The site to be covered on this target, a DUF3572 domain-containing protein from Rhodobacterales, is chemically mixed. Its helices present leucines, isoleucines and phenylalanines among glutamates, lysines, serines and an asparagine. A binder has to shield the oily side chains from water without leaving the neighbouring polar groups buried and unpartnered.

The target sequence, which may be one domain of the protein: MKNKEYAEVKALEALNWLSKNPDRLADFLHLNGASISDIFERSKDPEFLVFIIEYCLSSDEIAIECSYALSIKPEELMEILSLLPGGDSYNWT

The starting design, a 68-residue helical minibinder: SRVRELRRRAPHLFPSLLAGLLHVYLLEAEERGESLEAAFRRFRRDARNGFGGKEEVDRVEREIRRAA

In silico complex, binder last:
């Protein structure tokens, strides 16, 4: 069963993949106004994990690369995003 | 803490992530003309402050130094 914990683990796998791809990691950090040291503080925040998955979905090429590294299909990245806190946050209250 | 909980759920990822991030610190050091020892010190400080787990951080550093 896929749940929030599964999605959090997959987002950490995506971060791990980024750490092995310096050009992609630098791009992600720049887009989010973050430094590499911020990863240590922010990787524990579910909202930061959302930013990682959103980066992977920002282009088809990145989504294919990331999903291959994670051993999932590219369309599963959207499912992961929807399971993360803040990734599917619409409320009707 | 949330870090401790995430480590518990994905224990195999944190050593790999630490190693990857340390390599990036070393690449930045080379580009900046910073000494490798200064880069190691920055990494240790940032990783221990953010992730905790001094022993795991030290282990990853030792592995990287041996390979270098």

Every structure and outcome here comes from computation, and no binding has been measured. Each variant is made from, and compared with, the parent, meaning the most favourable design up to that point.

In the starting model, the binder's helix 2 runs across the site, from target Leu12 and Asn16 to Ile36 and Phe40. Binder helix 1 reaches target Glu5, Leu12 and Lys44, while helix 3 and the following loop gather around target Phe40.

## Variant 1: His12→Asp

His12→Asp, in binder helix 2, is predicted to be harmless, with no real gain either. Neither side chain keeps up a contact with the target, which probably explains why a negative charge is tolerated here. The parent stays.

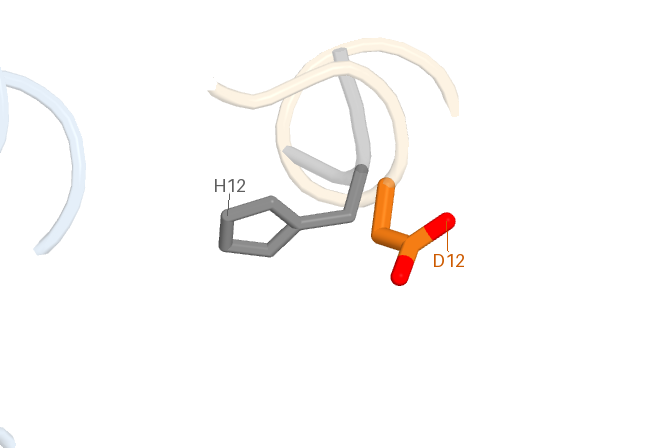
His12→Asp, with no target residue near enough to draw; close-ups show the old side chain in gray, the new in orange and target residues in blue. Only one of the repeated predictions is pictured each time, with dashes for its possible hydrogen bonds; the text goes by what most predictions agree on, which may be fewer bonds.

## Variant 2: Ala10→Asn and Val24→Ala

Together, Ala10→Asn and Val24→Ala are predicted to be helpful. In the loop after helix 1, binder position 10 only grazes target Val9 before and after. In helix 2, Val24 lay against target Leu25 and Ile36, and alanine keeps just Ile36.

Some other contacts go, but binder Leu6, Phe14 and Leu18 now reach target Glu5, Leu12 and Phe40, respectively. A smaller side chain may let the helix settle differently, although neither mutation can be credited alone. This variant becomes the parent.

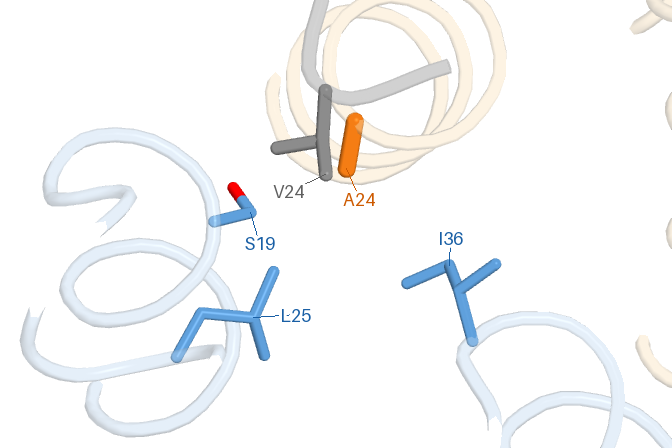
Val24→Ala, with target Ser19, Leu25 and Ile36.

## Variant 3: Leu17→Asn

The prediction for Leu17→Asn is very harmful. In the middle of binder helix 2, leucine rests against target Leu15 and Asn16 and has a backbone hydrogen bond with the latter. With asparagine, the binder cannot be placed on the target reliably. The two side chains are similar in size, so the likely problem is a polar amide in a spot suited to hydrocarbon.

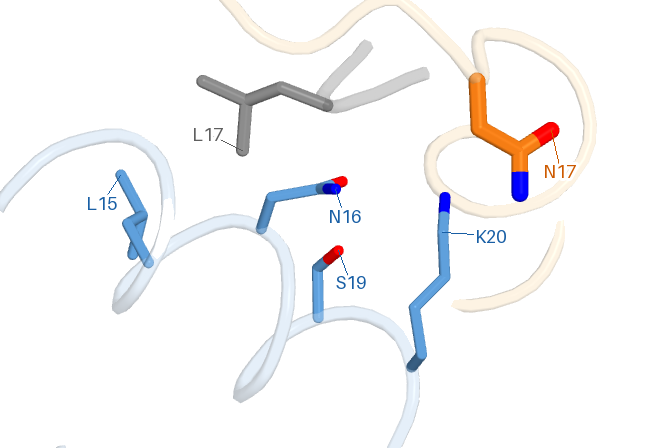
Leu17→Asn overlaid on the parent's pose, with target Leu15, Asn16, Ser19 and Lys20.

## Variant 4: Asp46→Asn

Although it looks conservative, Asp46→Asn in binder helix 3 is predicted to be very harmful. Either residue touches target Phe40, but binder Leu6, Leu18 and Ala24 lose their contacts with target Leu12, Phe40 and Ile36, respectively. The negative charge might help organize the arginine-rich binder, though the local contacts offer no explanation.

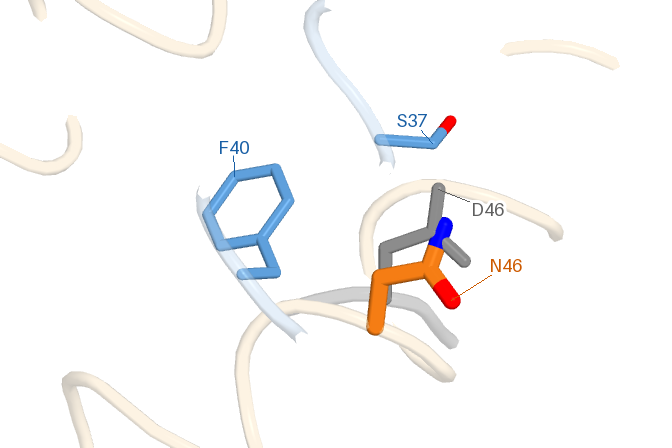
Asp46→Asn, with target Ser37 and Phe40.

## Variant 5: Gly20→Asn

Gly20→Asn is predicted to be harmful. The glycine, in binder helix 2, skims target Ser19 and Lys20. Asparagine presses against Ser19 and hydrogen-bonds to it and to target Asn16, but binder Ser16 loses its hydrogen bonding to target Lys20. A side chain here appears to disturb an existing polar network, so new hydrogen bonds need not bring a net gain.

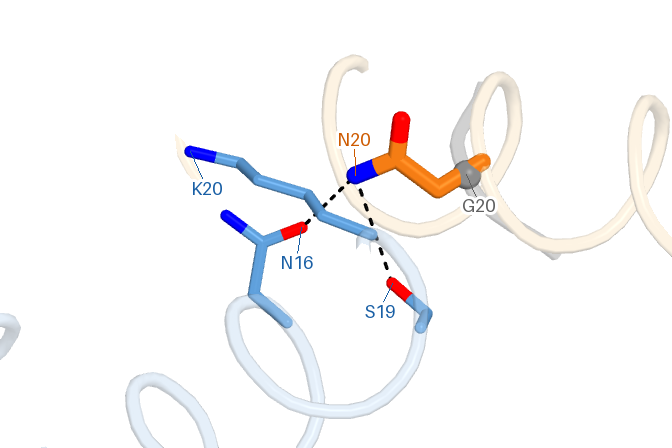
Gly20→Asn, with target Asn16, Ser19 and Lys20.

## Variant 6: Glu56→Asp

Shortening an acidic side chain in binder helix 4, Glu56→Asp is predicted to be helpful. Neither residue has a lasting contact with the target, so the interface does not explain the gain; an effect on the binder's own fold is possible. Asp56 joins Asn10 and Ala24 in the new parent.

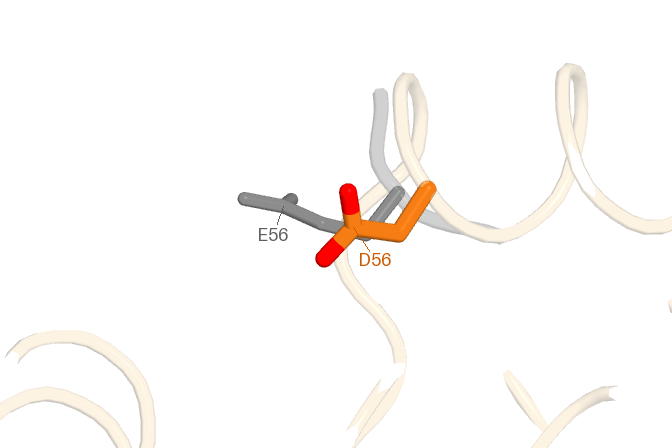
Glu56→Asp, with no target residue close enough to show.

## Variant 7: Asn10→Arg

Back in the binder's first loop, Asn10→Arg is predicted to be harmful. Asparagine now sits against target Val9, and arginine keeps that contact while adding a salt bridge to target Glu13. However, binder Leu6 leaves target Glu5, and binder Tyr25 leaves target Ser37. Exposed salt bridges often yield little because water already satisfies the charges, and this one may not repay the packing lost.

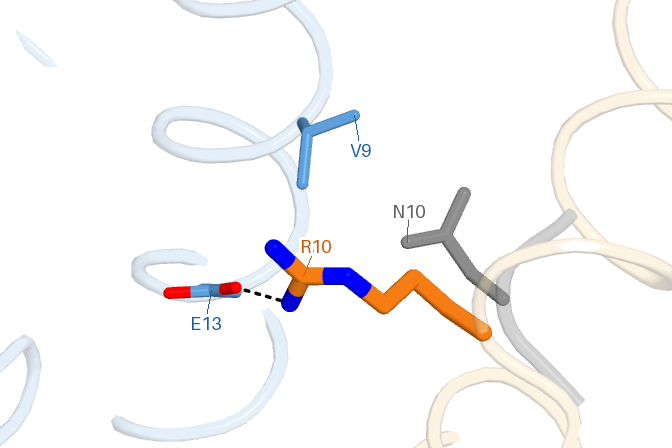
Asn10→Arg, with target Val9 and Glu13.

## Variant 8: Phe43→Ile

Phe43→Ile keeps a hydrophobic residue in binder helix 3 and is predicted to be severely harmful. Both side chains meet target Phe40, so the contact partner alone does not explain the result. A broad, flat ring plausibly fits against Phe40, or into the binder's own core, better than a smaller, branched isoleucine.

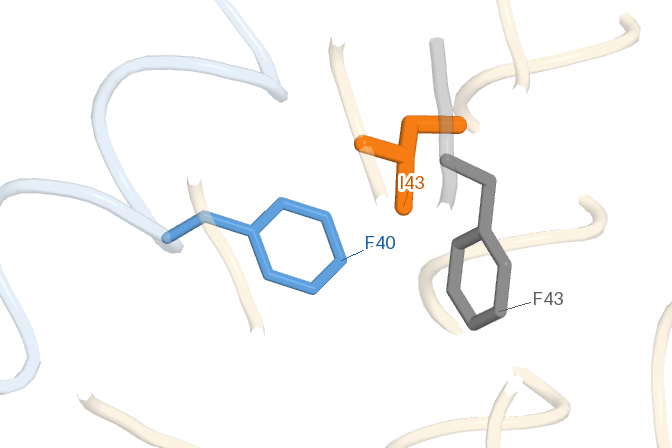
Phe43→Ile, with target Phe40.

## Variant 9: Arg2→Tyr and Phe51→Asn

The combination of Arg2→Tyr and Phe51→Asn is predicted to be very harmful. At the start of binder helix 1, a salt bridge to target Glu8 gives way to a hydrogen bond and packing from tyrosine. In the loop after helix 3, Phe51 covered target Phe40 and Ser43, whereas asparagine only hydrogen-bonds to Ser43. Binder Leu17 also stops packing against target Asn16. Either the lost charge pair or the lost aromatic cover could be responsible.

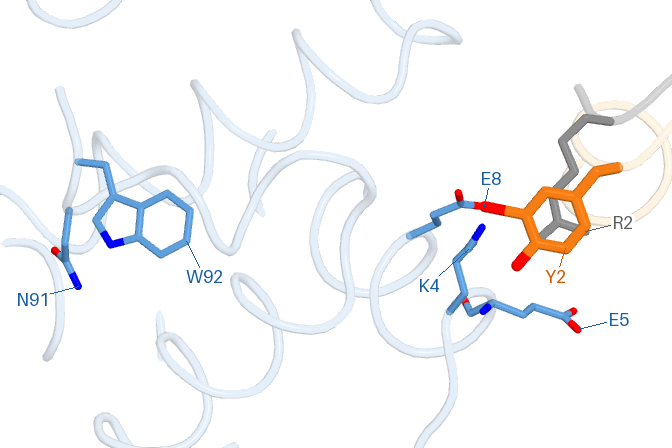
Arg2→Tyr, with target Lys4, Glu5, Glu8, Asn91 and Trp92.

## Variant 10: Phe14→Leu and Leu18→Met

Two hydrophobic swaps in binder helix 2, Phe14→Leu and Leu18→Met, are jointly predicted to be harmful. Phe14 reached target Leu12, but the shorter leucine finds no stable partner. Leu18 nestled against target Phe40, which the more flexible methionine merely brushes. Their shares cannot be separated, but both suggest that shape matters as well as hydrophobicity.

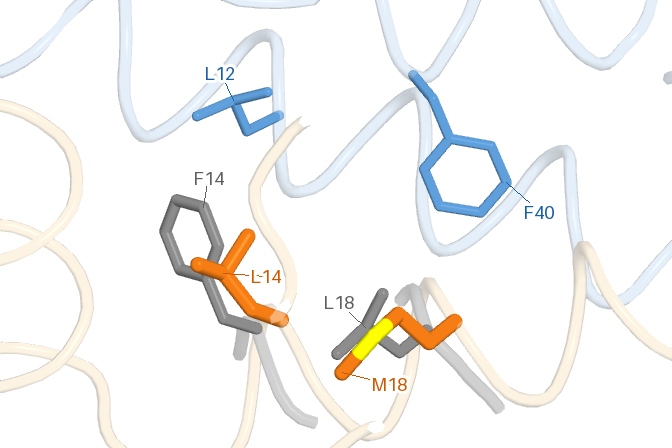
Leu18→Met and Phe14→Leu, with target Leu12 and Phe40.

## Variant 11: Ser16→Gln and Leu21→Tyr

Made together in binder helix 2, Ser16→Gln and Leu21→Tyr are predicted to be strongly harmful. Ser16 hydrogen-bonded to target Asn16 and Lys20, and glutamine retains only Asn16. Leu21 fitted among target Ser19, Ile39 and Phe40, and tyrosine gives up Ser19. Nearby, binder Leu13 comes away from target Glu13 and Asn16. Both replacements are larger, and either might pry the helix from the surface.

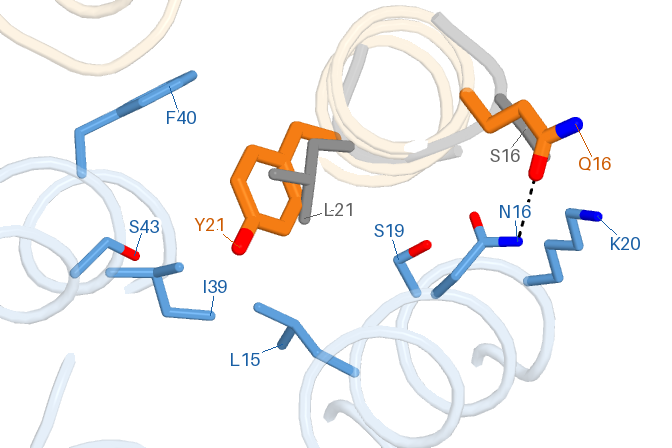
Leu21→Tyr and Ser16→Gln, with target Leu15, Asn16, Ser19, Lys20, Ile39, Phe40 and Ser43.

## Variant 12: Leu6→Val

In binder helix 1, Leu6→Val is predicted to be harmful. In this parent's model, leucine extends to target Glu5 and Trp92, while valine touches target Val9 instead. Contacts shift elsewhere too, with binder Val3 gaining target Lys44 and binder Ala24 losing target Ile36, among others. Valine's shorter reach and weaker preference for helices could both contribute.

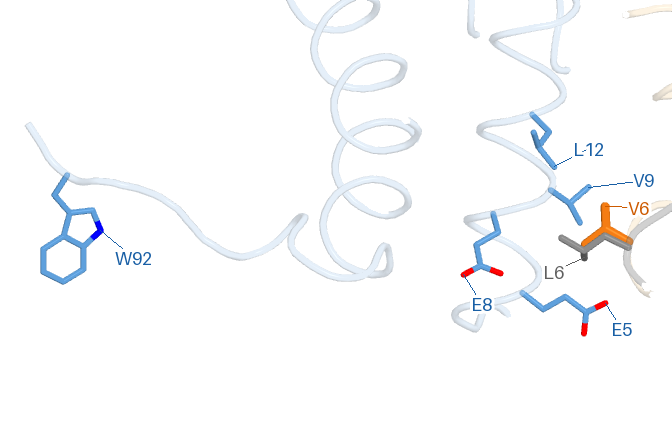
Leu6→Val, with target Glu5, Glu8, Val9, Leu12 and Trp92.

## Variant 13: Asp46→Asn

Tried on the parent that carries Asp56, Asp46→Asn is again predicted to be very harmful. The mutated residue still touches target Phe40, and binder Leu18 again loses its hold on that ring. The repeat strengthens the case for aspartate, and hints at an indirect role in arranging the binder around Phe40.

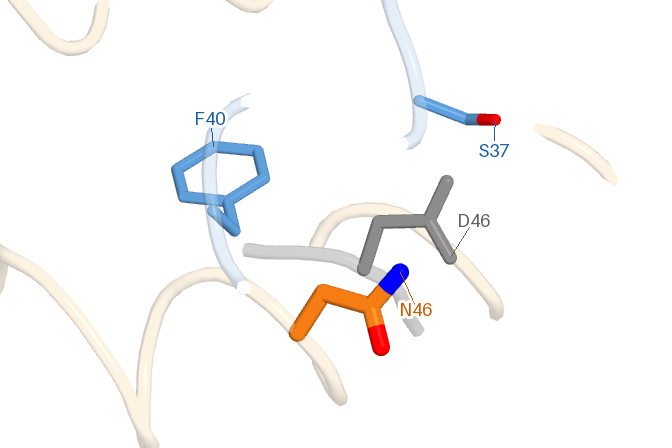
Asp46→Asn in the Asp56 background, with target Ser37 and Phe40.

## Variant 14: Val3→Ile

Adding a single carbon near the start of binder helix 1, Val3→Ile is predicted to be helpful. Valine leaned on target Trp92, whereas isoleucine tucks against target Leu12, Ser43 and Phe48. The longer side chain seems to fill a largely hydrophobic patch between target helices, with no polar group to bury. This variant is the new parent.

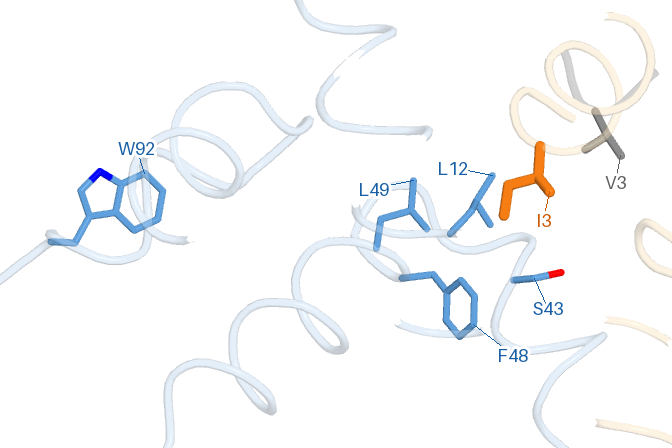
Val3→Ile, with target Leu12, Ser43, Phe48, Leu49 and Trp92.

## Variant 15: Ile3→Val and Arg7→Leu

Pairing the reversal Ile3→Val with Arg7→Leu, also in binder helix 1, is predicted to be harmful. Valine keeps target Leu12 and Ser43 but trades Phe48 for Leu49. Leu7 reaches target Leu12, where arginine had no regular contact, yet binder Phe14 loses that same residue and may have been displaced. The result agrees with a preference for Ile3 and leaves the effect of Leu7 alone unknown.

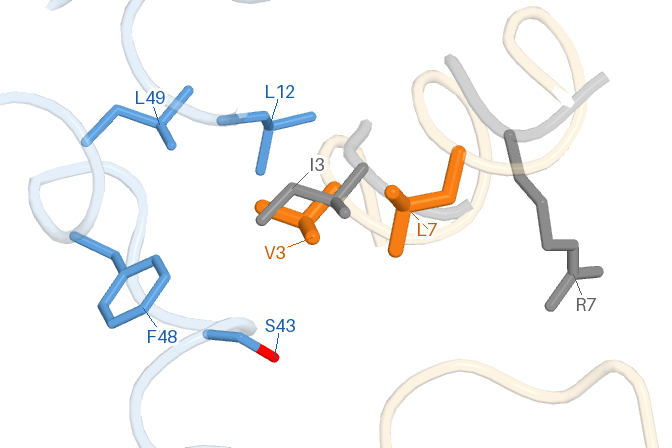
Ile3→Val and Arg7→Leu, with target Leu12, Ser43, Phe48 and Leu49.

## Variant 16: Gly52→Ala

Gly52→Ala, in the binder loop after helix 3, is predicted to be harmful. Neither residue engages the target consistently, so contacts give no reason. Glycine can adopt backbone angles that strain alanine, and the loop may need these to position the neighbouring binder Phe51.

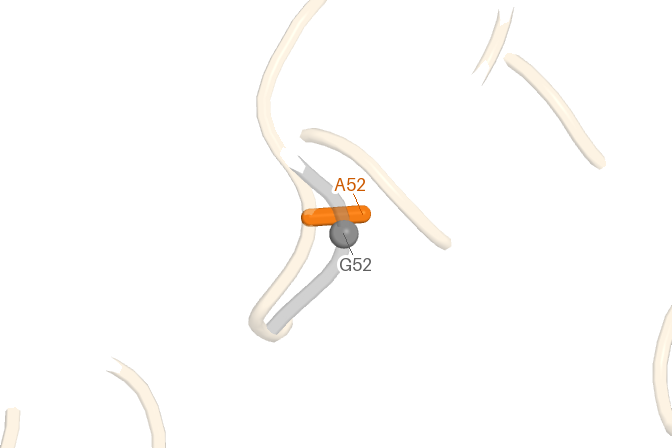
Gly52→Ala, with no target residue within drawing range.

## Variant 17: Arg9→Glu and Glu28→Ile

A variant carrying Arg9→Glu and Glu28→Ile is predicted to be harmful. In binder helix 1, the salt bridge from Arg9 to target Glu5 is replaced by two negative charges in close proximity. In helix 2, isoleucine preserves the contact with target Ile36 but cannot make the glutamate's hydrogen bond to target Ser37. Repulsion and the missing hydrogen bond are both plausible causes.

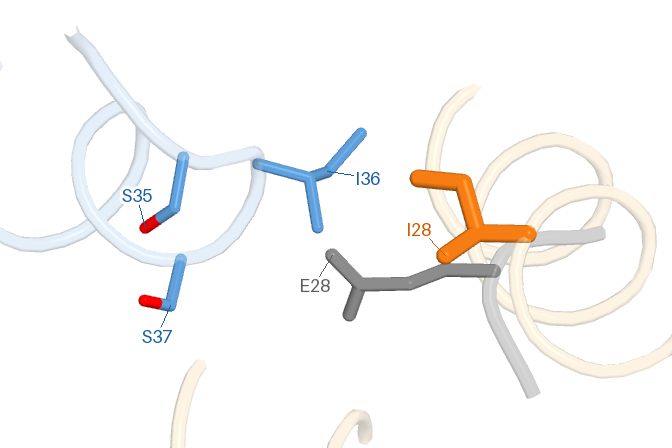
Glu28→Ile, with target Ser35, Ile36 and Ser37.

## Variant 18: Arg2→Lys and Ala47→Met

For Arg2→Lys with Ala47→Met, the predicted effect is very harmful. Binder Arg2 spans target Glu5 and Glu8 in this parent, while lysine pairs only with Glu8. In binder helix 3, methionine touches target Phe40 as alanine did, but needs far more room.

New contacts appear around target Ser35 to Ser37, while binder Ile3, Leu6 and Asn10 part from target Leu12, Glu5 and Val9, respectively. Crowding at Phe40 may tilt the binder, though the lysine could share responsibility.

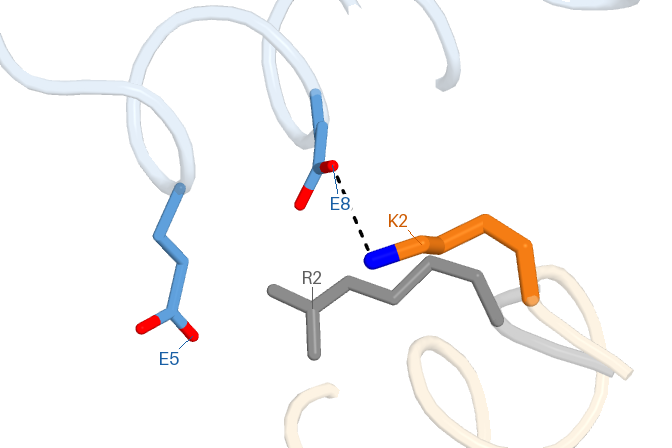
Arg2→Lys, with target Glu5 and Glu8.

## Variant 19: Leu36→Tyr

Leu36→Tyr, in binder helix 3, is predicted to be harmless and leaves the parent in place. Neither side chain holds a contact with the target. The salt bridge between binder Arg2 and target Glu5 disappears at no evident cost, which suggests that its loss alone would not explain the previous variant's result.

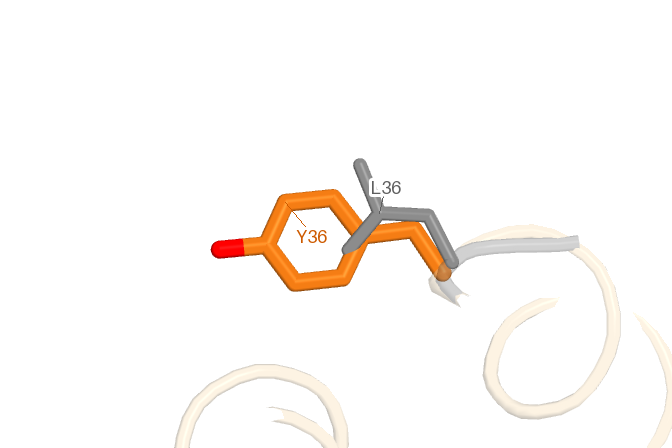
Leu36→Tyr, with no target residue near enough to appear.

## What the target wants from a binder

The best design overall is variant 14, carrying Val3→Ile, Ala10→Asn, Val24→Ala and Glu56→Asp. It is predicted to be a large improvement on the start, and its interface is modelled with confidence.

Its sequence: SRIRELRRRNPHLFPSLLAGLLHAYLLEAEERGESLEAAFRRFRRDARNGFGGKEDVDRVEREIRRAA

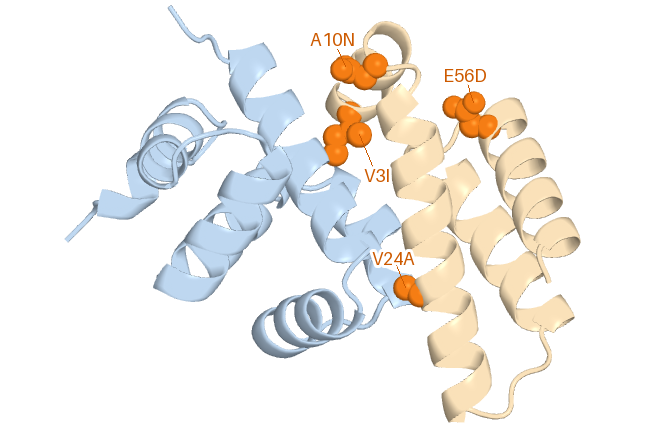
The final complex, with the target in pale blue, the binder in pale orange and side chains that differ from the start as orange spheres.

The predictions favour closely fitted hydrophobic side chains over two areas. Around target Leu12, these are binder Ile3, Leu6, Leu13 and Phe14, with Ile3 also reaching target Phe48. Around target Phe40, they are binder Leu18, Leu21, Tyr25, Phe43, Ala47 and Phe51. Between the two, binder Leu17 lies against target Leu15. The evidence is most direct for isoleucine at binder position 3, leucine at 6 and 17, and phenylalanine at 43; the others were changed only in pairs or not at all.

Where helix 2 passes target Asn16, Ser19 and Lys20, the models favour small binder residues: glycine at 20 and, less certainly, serine at 16. At the edges, the favoured design sets binder Arg2 and Arg9 against target Glu5 and Glu8, and binder Glu28 against target Ser37. Binder Asp46, Gly52 and Asp56 are preferred for reasons their contacts do not reveal, and Asn10 and Ala24 are supported as a pair.

The predictions argue against putting polar groups in the hydrophobic contacts, removing the charge of binder Asp46, and probably placing an acid beside target Glu5. They also caution against lengthening a side chain for a new hydrogen bond or salt bridge when existing contacts are lost in return.